Student: The target is uncharacterized protein y4wH from Sinorhizobium fredii.

Target sequence: MKHIVATLFGILFATAANAAGDSHVLASFPELERALTTGKPVTVTVDLGMCTPATSDTPSTKTRGGVSIDGYRITSDGTLAFADQHFTIDRDGKPVIQFLRYRIRPDGGAEFTMVVFNVPSYERKGTSRVYKCSIGHGLSFFSSQ

Starting minibinder sequence: MKEQFQKAYRYLKRESEAKGMAAVELLLETPDGRKILVIIIFAGESALLLMKENGKLVDVLEMSIEEFKRKIESGEIERWVNS

Folding the sequences together gives this model.
Amino acid sequence: MKHIVATLFGILFATAANAAGDSHVLASFPELERALTTGKPVTVTVDLGMCTPATSDTPSTKTRGGVSIDGYRITSDGTLAFADQHFTIDRDGKPVIQFLRYRIRPDGGAEFTMVVFNVPSYERKGTSRVYKCSIGHGLSFFSSQ
Amino acid sequence: MKEQFQKAYRYLKRESEAKGMAAVELLLETPDGRKILVIIIFAGESALLLMKENGKLVDVLEMSIEEFKRKIESGEIERWVNS
Repeated sequence: MKHIVATLFGILFATAANAAGDSHVLASFPELERALTTGKPVTVTVDLGMCTPATSDTPSTKTRGGVSIDGYRITSDGTLAFADQHFTIDRDGKPVIQFLRYRIRPDGGAEFTMVVFNVPSYERKGTSRVYKCSIGHGLSFFSSQ
Repeated sequence: MKEQFQKAYRYLKRESEAKGMAAVELLLETPDGRKILVIIIFAGESALLLMKENGKLVDVLEMSIEEFKRKIESGEIERWVNS
């Protein structure tokens, strides 16, 4: 990189890629498990429009998002489990905390669950939202190496 | 560890009925030596369980308080921690 900067005009394009790490799609459970268990950074992108609501109370949605997997476990049945939380403001301007639960089975099938709580009371806001997804369909995983 | 969950249940039930909400932390050790922190929050009729390992959230369960009691007694909560 310093040689490239010394040879080039240096400041000409911010598109000179400082983020030169390759993103590798982890297209299968063995690839995903290997990346995580060997310590590679993994991100997941969520596209709930590609998932199927799993309960009658779960609305269809086109919600999209992404997160780096920070903590995870592989359960005794081989399921990859990880979670996330978001403190935020709902559409009515009231504070809430959202919990997101990810479970990915060795066959590549996955379940995404969202539950929302009012804060500071911790009264549940609505019912749990549950979606059936799979690796490469609603949930996509990437490693930087 | 069932006894730790039973004790937490009794405290949380009493306190949440009196105050609307109550929370505890349980530091647990699995048979294979992993240290698991479980945070349990009772509010209304719901129990929220947060599992942390190495300071990081790794799982979340939500159930009714009645279901939580049943799952303590059946051993399902202990299996969830140890899985």

Tutor: Every structure and binding effect we discuss is computed rather than measured.

Student: What does S83D do, at the binder's C-terminus?

Tutor: It is predicted to be tolerated, with no gain, so S83 stays. Serine hydrogen-bonds to target R73 and rests against T75. Aspartate keeps the T75 contact but bonds to target S76 instead, apparently an even trade.

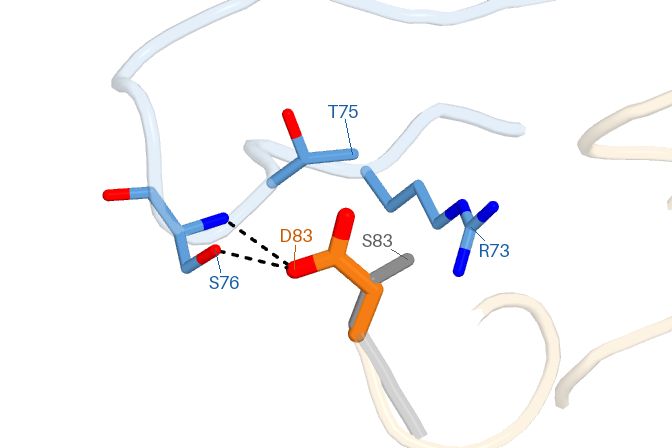
Binder substitution S83D with target R73, T75 and S76, showing the old side chain in gray, the new one in orange and target residues in blue. Throughout, dashed lines are the polar contacts of just the one model drawn; some don't hold up in repeat predictions, and the text doesn't count them.

Student: What about V58I, in the binder's fourth strand?

Tutor: This mutant is expected to be a stronger binder and becomes the best design so far. Valine lies against target G71 and Y72. Isoleucine keeps both and also reaches R73. Its extra carbon probably fills more space while preserving the branched shape that suits a strand.

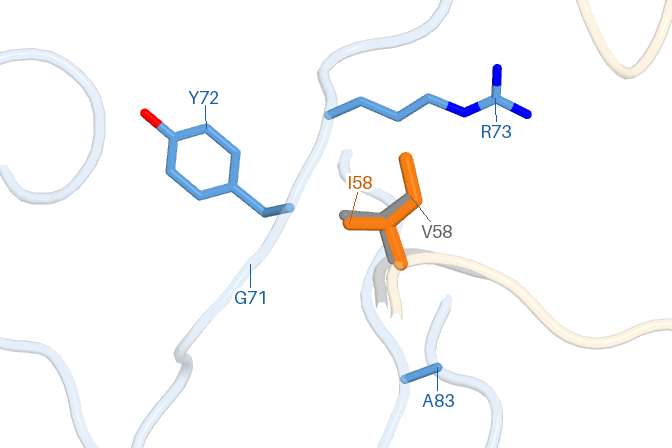
V58I with target G71, Y72, R73 and A83.

Student: And L57F, next door?

Tutor: It scores level with the best design so far and is not kept. Leucine touches target A83, D84 and Q85, and the larger ring adds F99. Meanwhile, binder D59 loses its salt bridge to target R103, which may cancel any benefit.

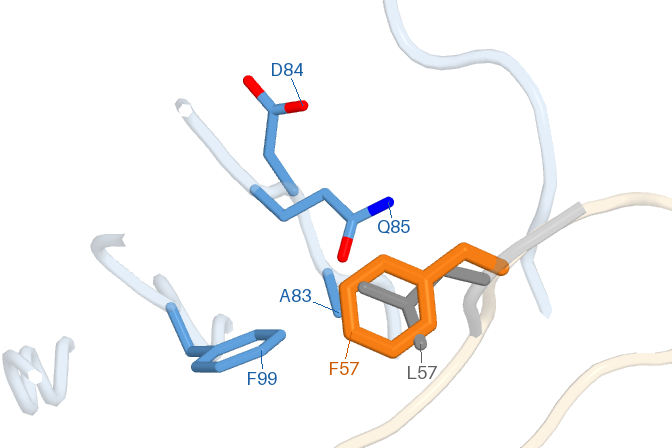
L57F with target A83, D84, Q85 and F99.

Student: How does D59Q fare, on the same strand?

Tutor: It is predicted to be severely damaging, so D59 stays. Aspartate forms salt bridges with three target arginines, R73, R101 and R103. Neutral glutamine forms none and settles against target A81. Binder K56 also loses its salt bridge to target D70, and binder I58 loses some packing. This cluster of positive charges seems to need a negative partner.

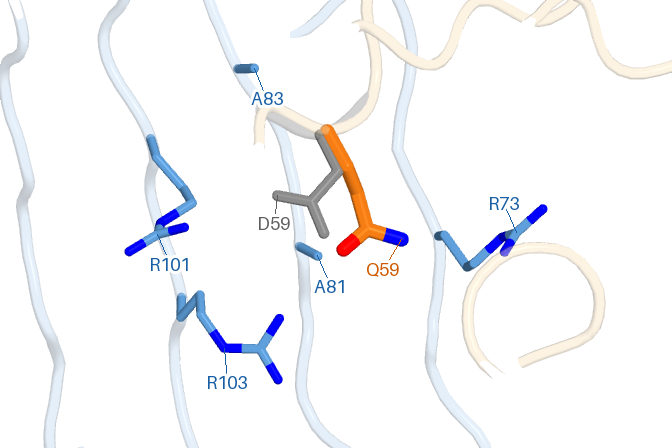
D59Q with target R73, A81, A83, R101 and R103.

Student: What happens with E62V, further along that strand?

Tutor: The mutant scores slightly above the best design so far and replaces it. Glutamate makes a salt bridge with target R124. Valine gives that up, but still touches R124 and adds target V115 and F117. Covering these nonpolar side chains appears to be worth a little more than the charge pair.

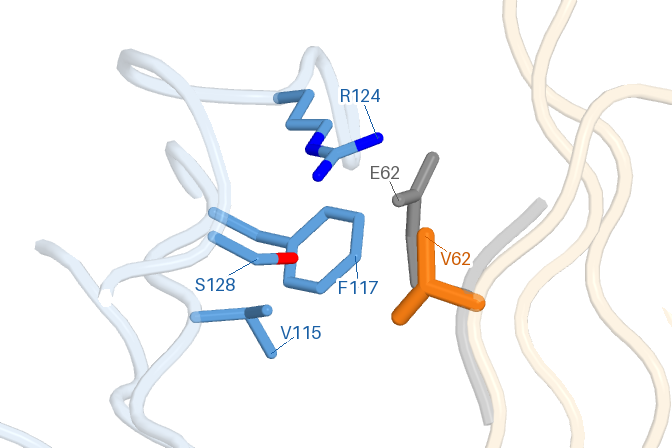
E62V with target V115, F117, R124 and S128.

Student: Suppose L48I/I58N/V81D are made together?

Tutor: By the model, that mutant is far less likely to bind, and none of its substitutions is kept. In the binder's third strand, I48 meets target F99, F117 and Y122 just as leucine does. Binder N58 still lies against target G71, Y72 and R73, but puts a polar amide where a hydrocarbon was. In the binder's third helix, V81 only grazes R73, whereas D81 gains a salt bridge and a backbone hydrogen bond to it. Elsewhere, binder I41, M51 and L57 lose contact with target Y122, R73 and Q85, respectively. Burying polar groups may be costly, but no single substitution can be blamed.

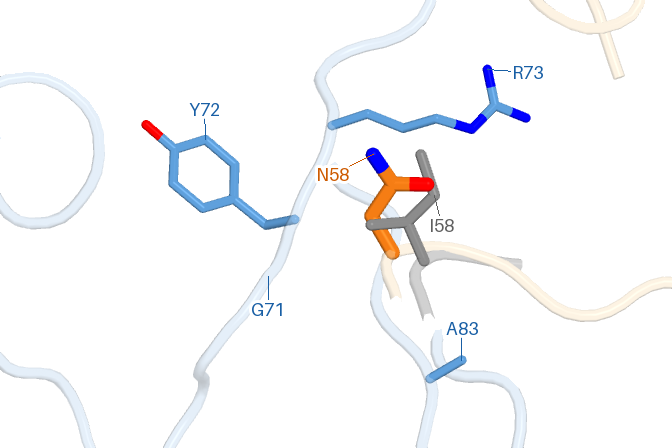
I58N with target G71, Y72, R73 and A83.

Student: What about M21Q, in the binder's first strand?

Tutor: The prediction is essentially unchanged, and M21 stays. Methionine leans on target Y122. Glutamine instead touches target S121 and hydrogen-bonds to the backbone of P120, which plausibly makes up for leaving the tyrosine.

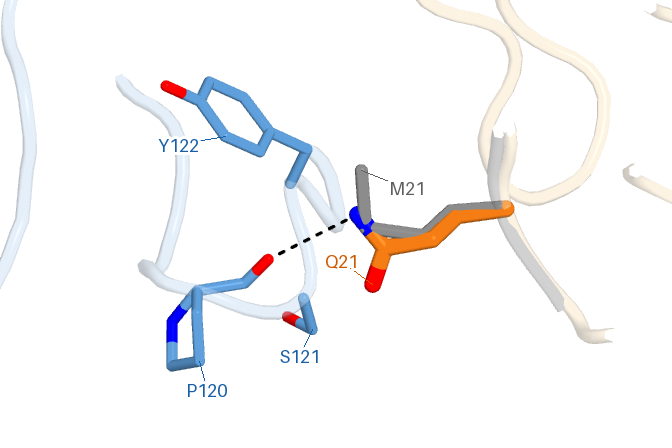
M21Q with target P120, S121 and Y122.

Student: And I41M, in the second strand?

Tutor: It is predicted to be tolerated but brings no advantage, so I41 remains. Both side chains contact target Y122, suggesting that either nonpolar shape serves. Binder V60 gains contact with target R101, while binder L48 loses its contact with Y122.

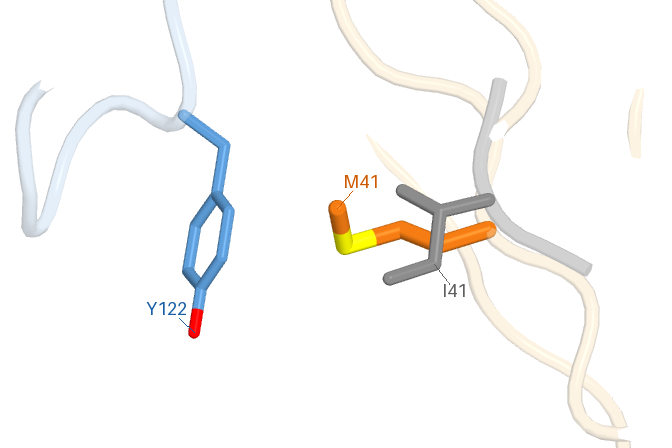
I41M with target Y122.

Student: Back at the C-terminus, what does S83Y do?

Tutor: This mutant is expected to be a weaker binder and is dropped. Like serine, tyrosine touches target T75 and makes a backbone hydrogen bond to R73, so the ring finds no new partner. Binder D59, however, loses its salt bridge to R73. The added bulk may disturb that arginine.

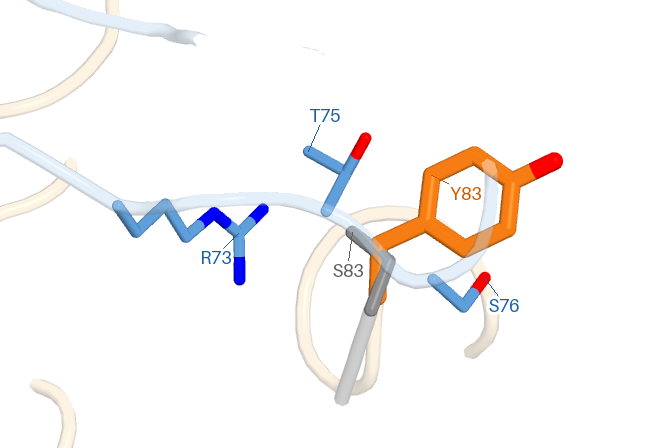
S83Y with target R73, T75 and S76.

Student: How about V62Y, in the fourth strand?

Tutor: It scores below the best design so far, so V62 stays. Tyrosine keeps valine's contacts with target F117 and R124 but loses V115. A compact side chain probably fits this patch better than a long aromatic one.

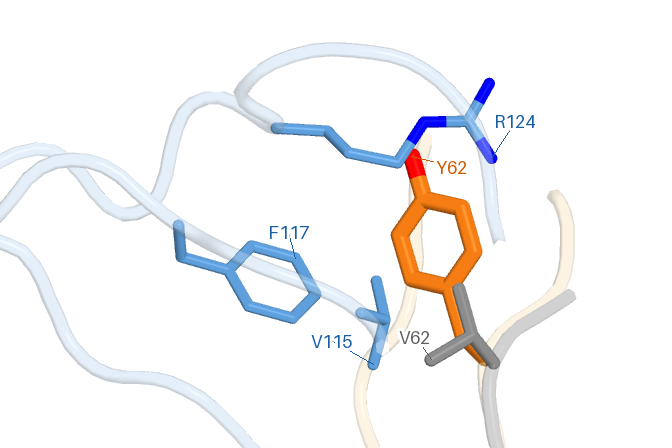
V62Y with target V115, F117 and R124.

Student: What does M21S do in the first strand?

Tutor: It is predicted to be slightly damaging and is not kept. Serine gives up methionine's contact with target Y122 and finds no steady replacement. Glutamine at this position reaches other partners, so serine may simply be too short.

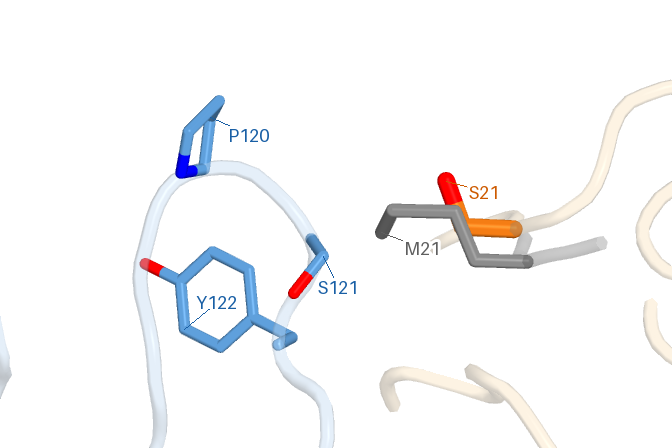
M21S with target P120, S121 and Y122.

Student: And the pair Q6E/S46T?

Tutor: Together they are predicted to be advantageous, giving a new best design so far. Position 6, in the binder's first helix, has no lasting target contact with either residue. In its third strand, S46 only brushes target R124, and T46 brushes both F117 and R124. Binder S83 loses its backbone hydrogen bond to target R73. These contacts do not explain the gain, and neither substitution can be credited alone.

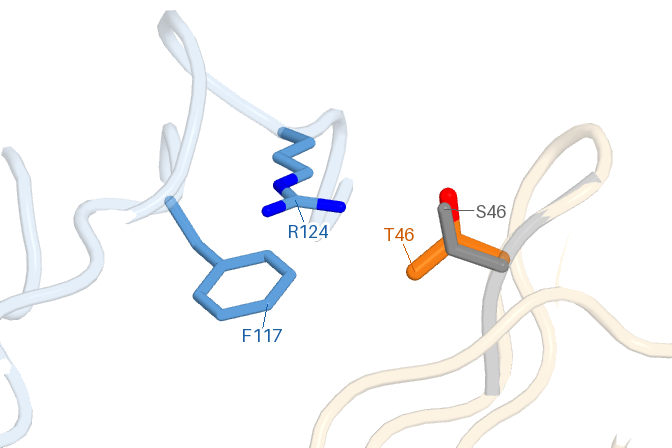
S46T with target F117 and R124.

Student: What comes of K56Q, in the fourth strand?

Tutor: By the model, this mutant is about as likely to bind as the best design so far, and K56 stays. Glutamine keeps lysine's packing against target D70 and G71 but lacks its salt bridge to D70. That charge pair seems to contribute little, as is common when water competes for the charges.

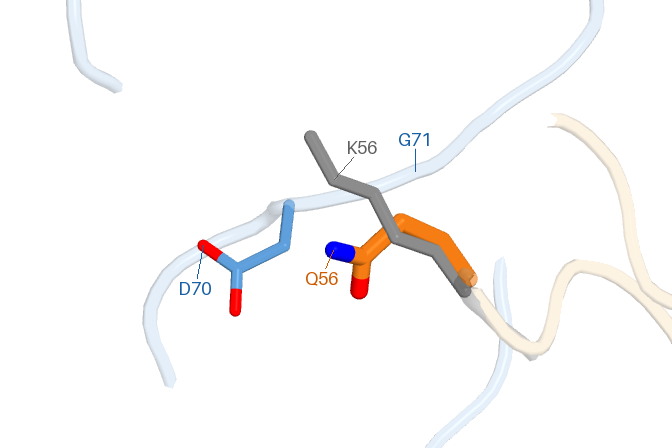
K56Q with target D70 and G71.

Student: What about A43E, in the second strand?

Tutor: It scores about the same and is not carried forward. Alanine touches target Y122, and glutamate extends to E123 as well. Binder M21 loses its contact with Y122, and two acidic residues now sit close together. Either could offset the added reach.

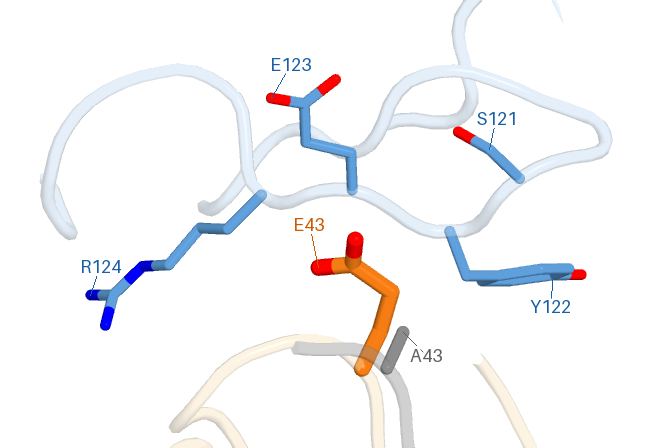
A43E with target S121, Y122, E123 and R124.

Student: How does D59Q fare now that the binder carries E6, T46 and V62?

Tutor: The mutant is again expected to be a far weaker binder, so D59 is retained. The salt bridges to target R73, R101 and R103 give way to a contact with A81. Binder I58 loses packing, and binder K56 loses its salt bridge. Since K56Q is tolerated, the arginine pairings are probably the more important salt bridges to lose.

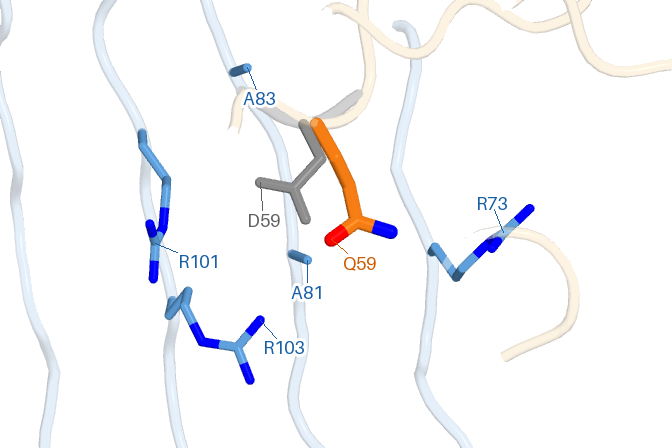
D59Q with target R73, A81, A83, R101 and R103.

Student: And V81N, in the third helix?

Tutor: It scores far below the best design so far and is discarded. Valine only skims target R73 and asparagine has no steady target contact, so direct contacts hardly explain the drop. Elsewhere, binder M21 and M51 lose contact with target Y122 and R73, respectively, and binder K56 loses its salt bridge. Valine may help hold the binder's own fold in shape. That would fit the poor prediction for the mutant containing V81D, though other substitutions accompany it there.

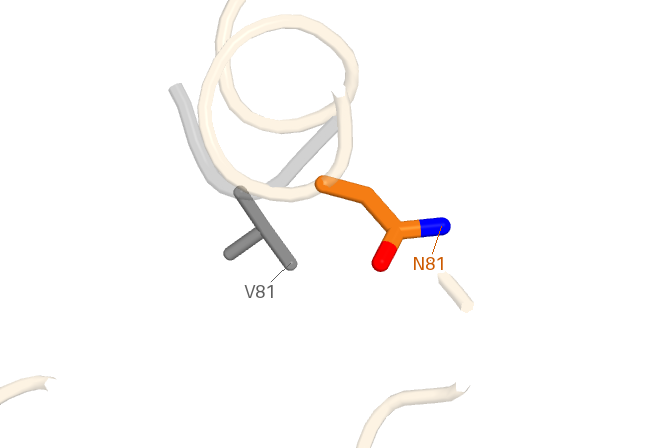
V81N, with no target residue near enough to be drawn.

Student: What happens with F42L/A43S/L57F?

Tutor: This mutant is more likely to bind, by the model, and becomes the best design so far. In the binder's second strand, position 42 has no steady target contact before or after. S43 keeps alanine's contact with target Y122 and adds hydrogen bonds to the backbone of S121 and Y122, a job that suits a small hydroxyl side chain. Binder F57 keeps target A83, D84 and Q85 and adds F99, while binder V60 gains packing against target R101. L57F alone is neutral in an earlier design, so the gain may come from the other substitutions or from the combination.

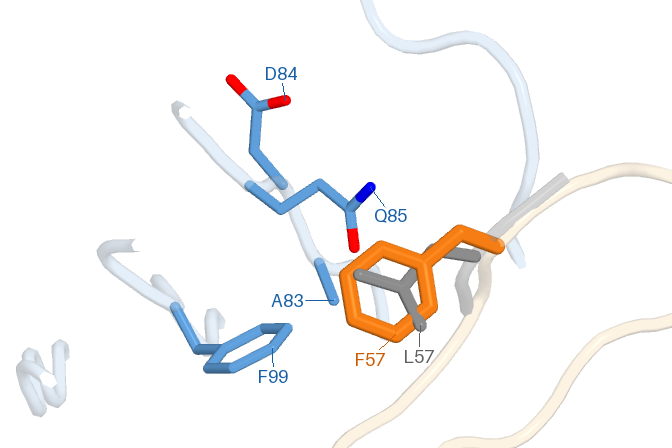
L57F with target A83, D84, Q85 and F99.

Student: Which design is best overall?

Tutor: That one, which carries Q6E/F42L/A43S/S46T/L57F/V58I/E62V. It is expected to be a far stronger binder than the starting design, and its interface is predicted with confidence.

Final sequence: MKEQFEKAYRYLKRESEAKGMAAVELLLETPDGRKILVIIILSGETALLLMKENGKFIDVLVMSIEEFKRKIESGEIERWVNS

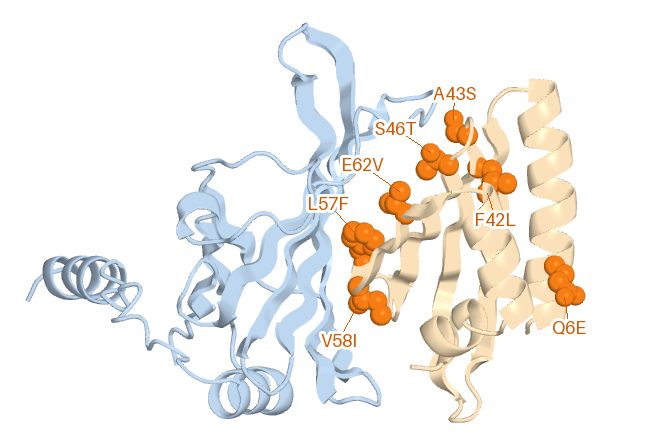
The final complex, with the target in pale blue, the binder in pale orange and side chains that differ from the start as orange spheres.

Student: So what does this target want from a binder?

Tutor: The predictions favor an interface built around the binder's fourth strand. The clearest preference is for a negative charge at 59, where aspartate faces target R73, R101 and R103. Around it they favor nonpolar side chains: leucine or phenylalanine at 57, isoleucine at 58, and a compact valine at 62 against target V115 and F117. Binder V60 adds packing and a backbone hydrogen bond to target R101, though it is never varied.

The target's aromatic F99, F117 and Y122 form another patch, covered by binder M21, I41, T46, L48 and L50. The favored design also has serine at 43, bonding to the neighboring target backbone, although its separate contribution is unknown. There is some freedom, since glutamine at binder position 21 or 56 and methionine at 41 are predicted to be tolerated.

Above all, the predictions argue against neutralizing binder D59 or making V81 polar, even though that valine scarcely meets the target. They also disfavor tyrosine at 62 or 83 and, mildly, a short serine at 21.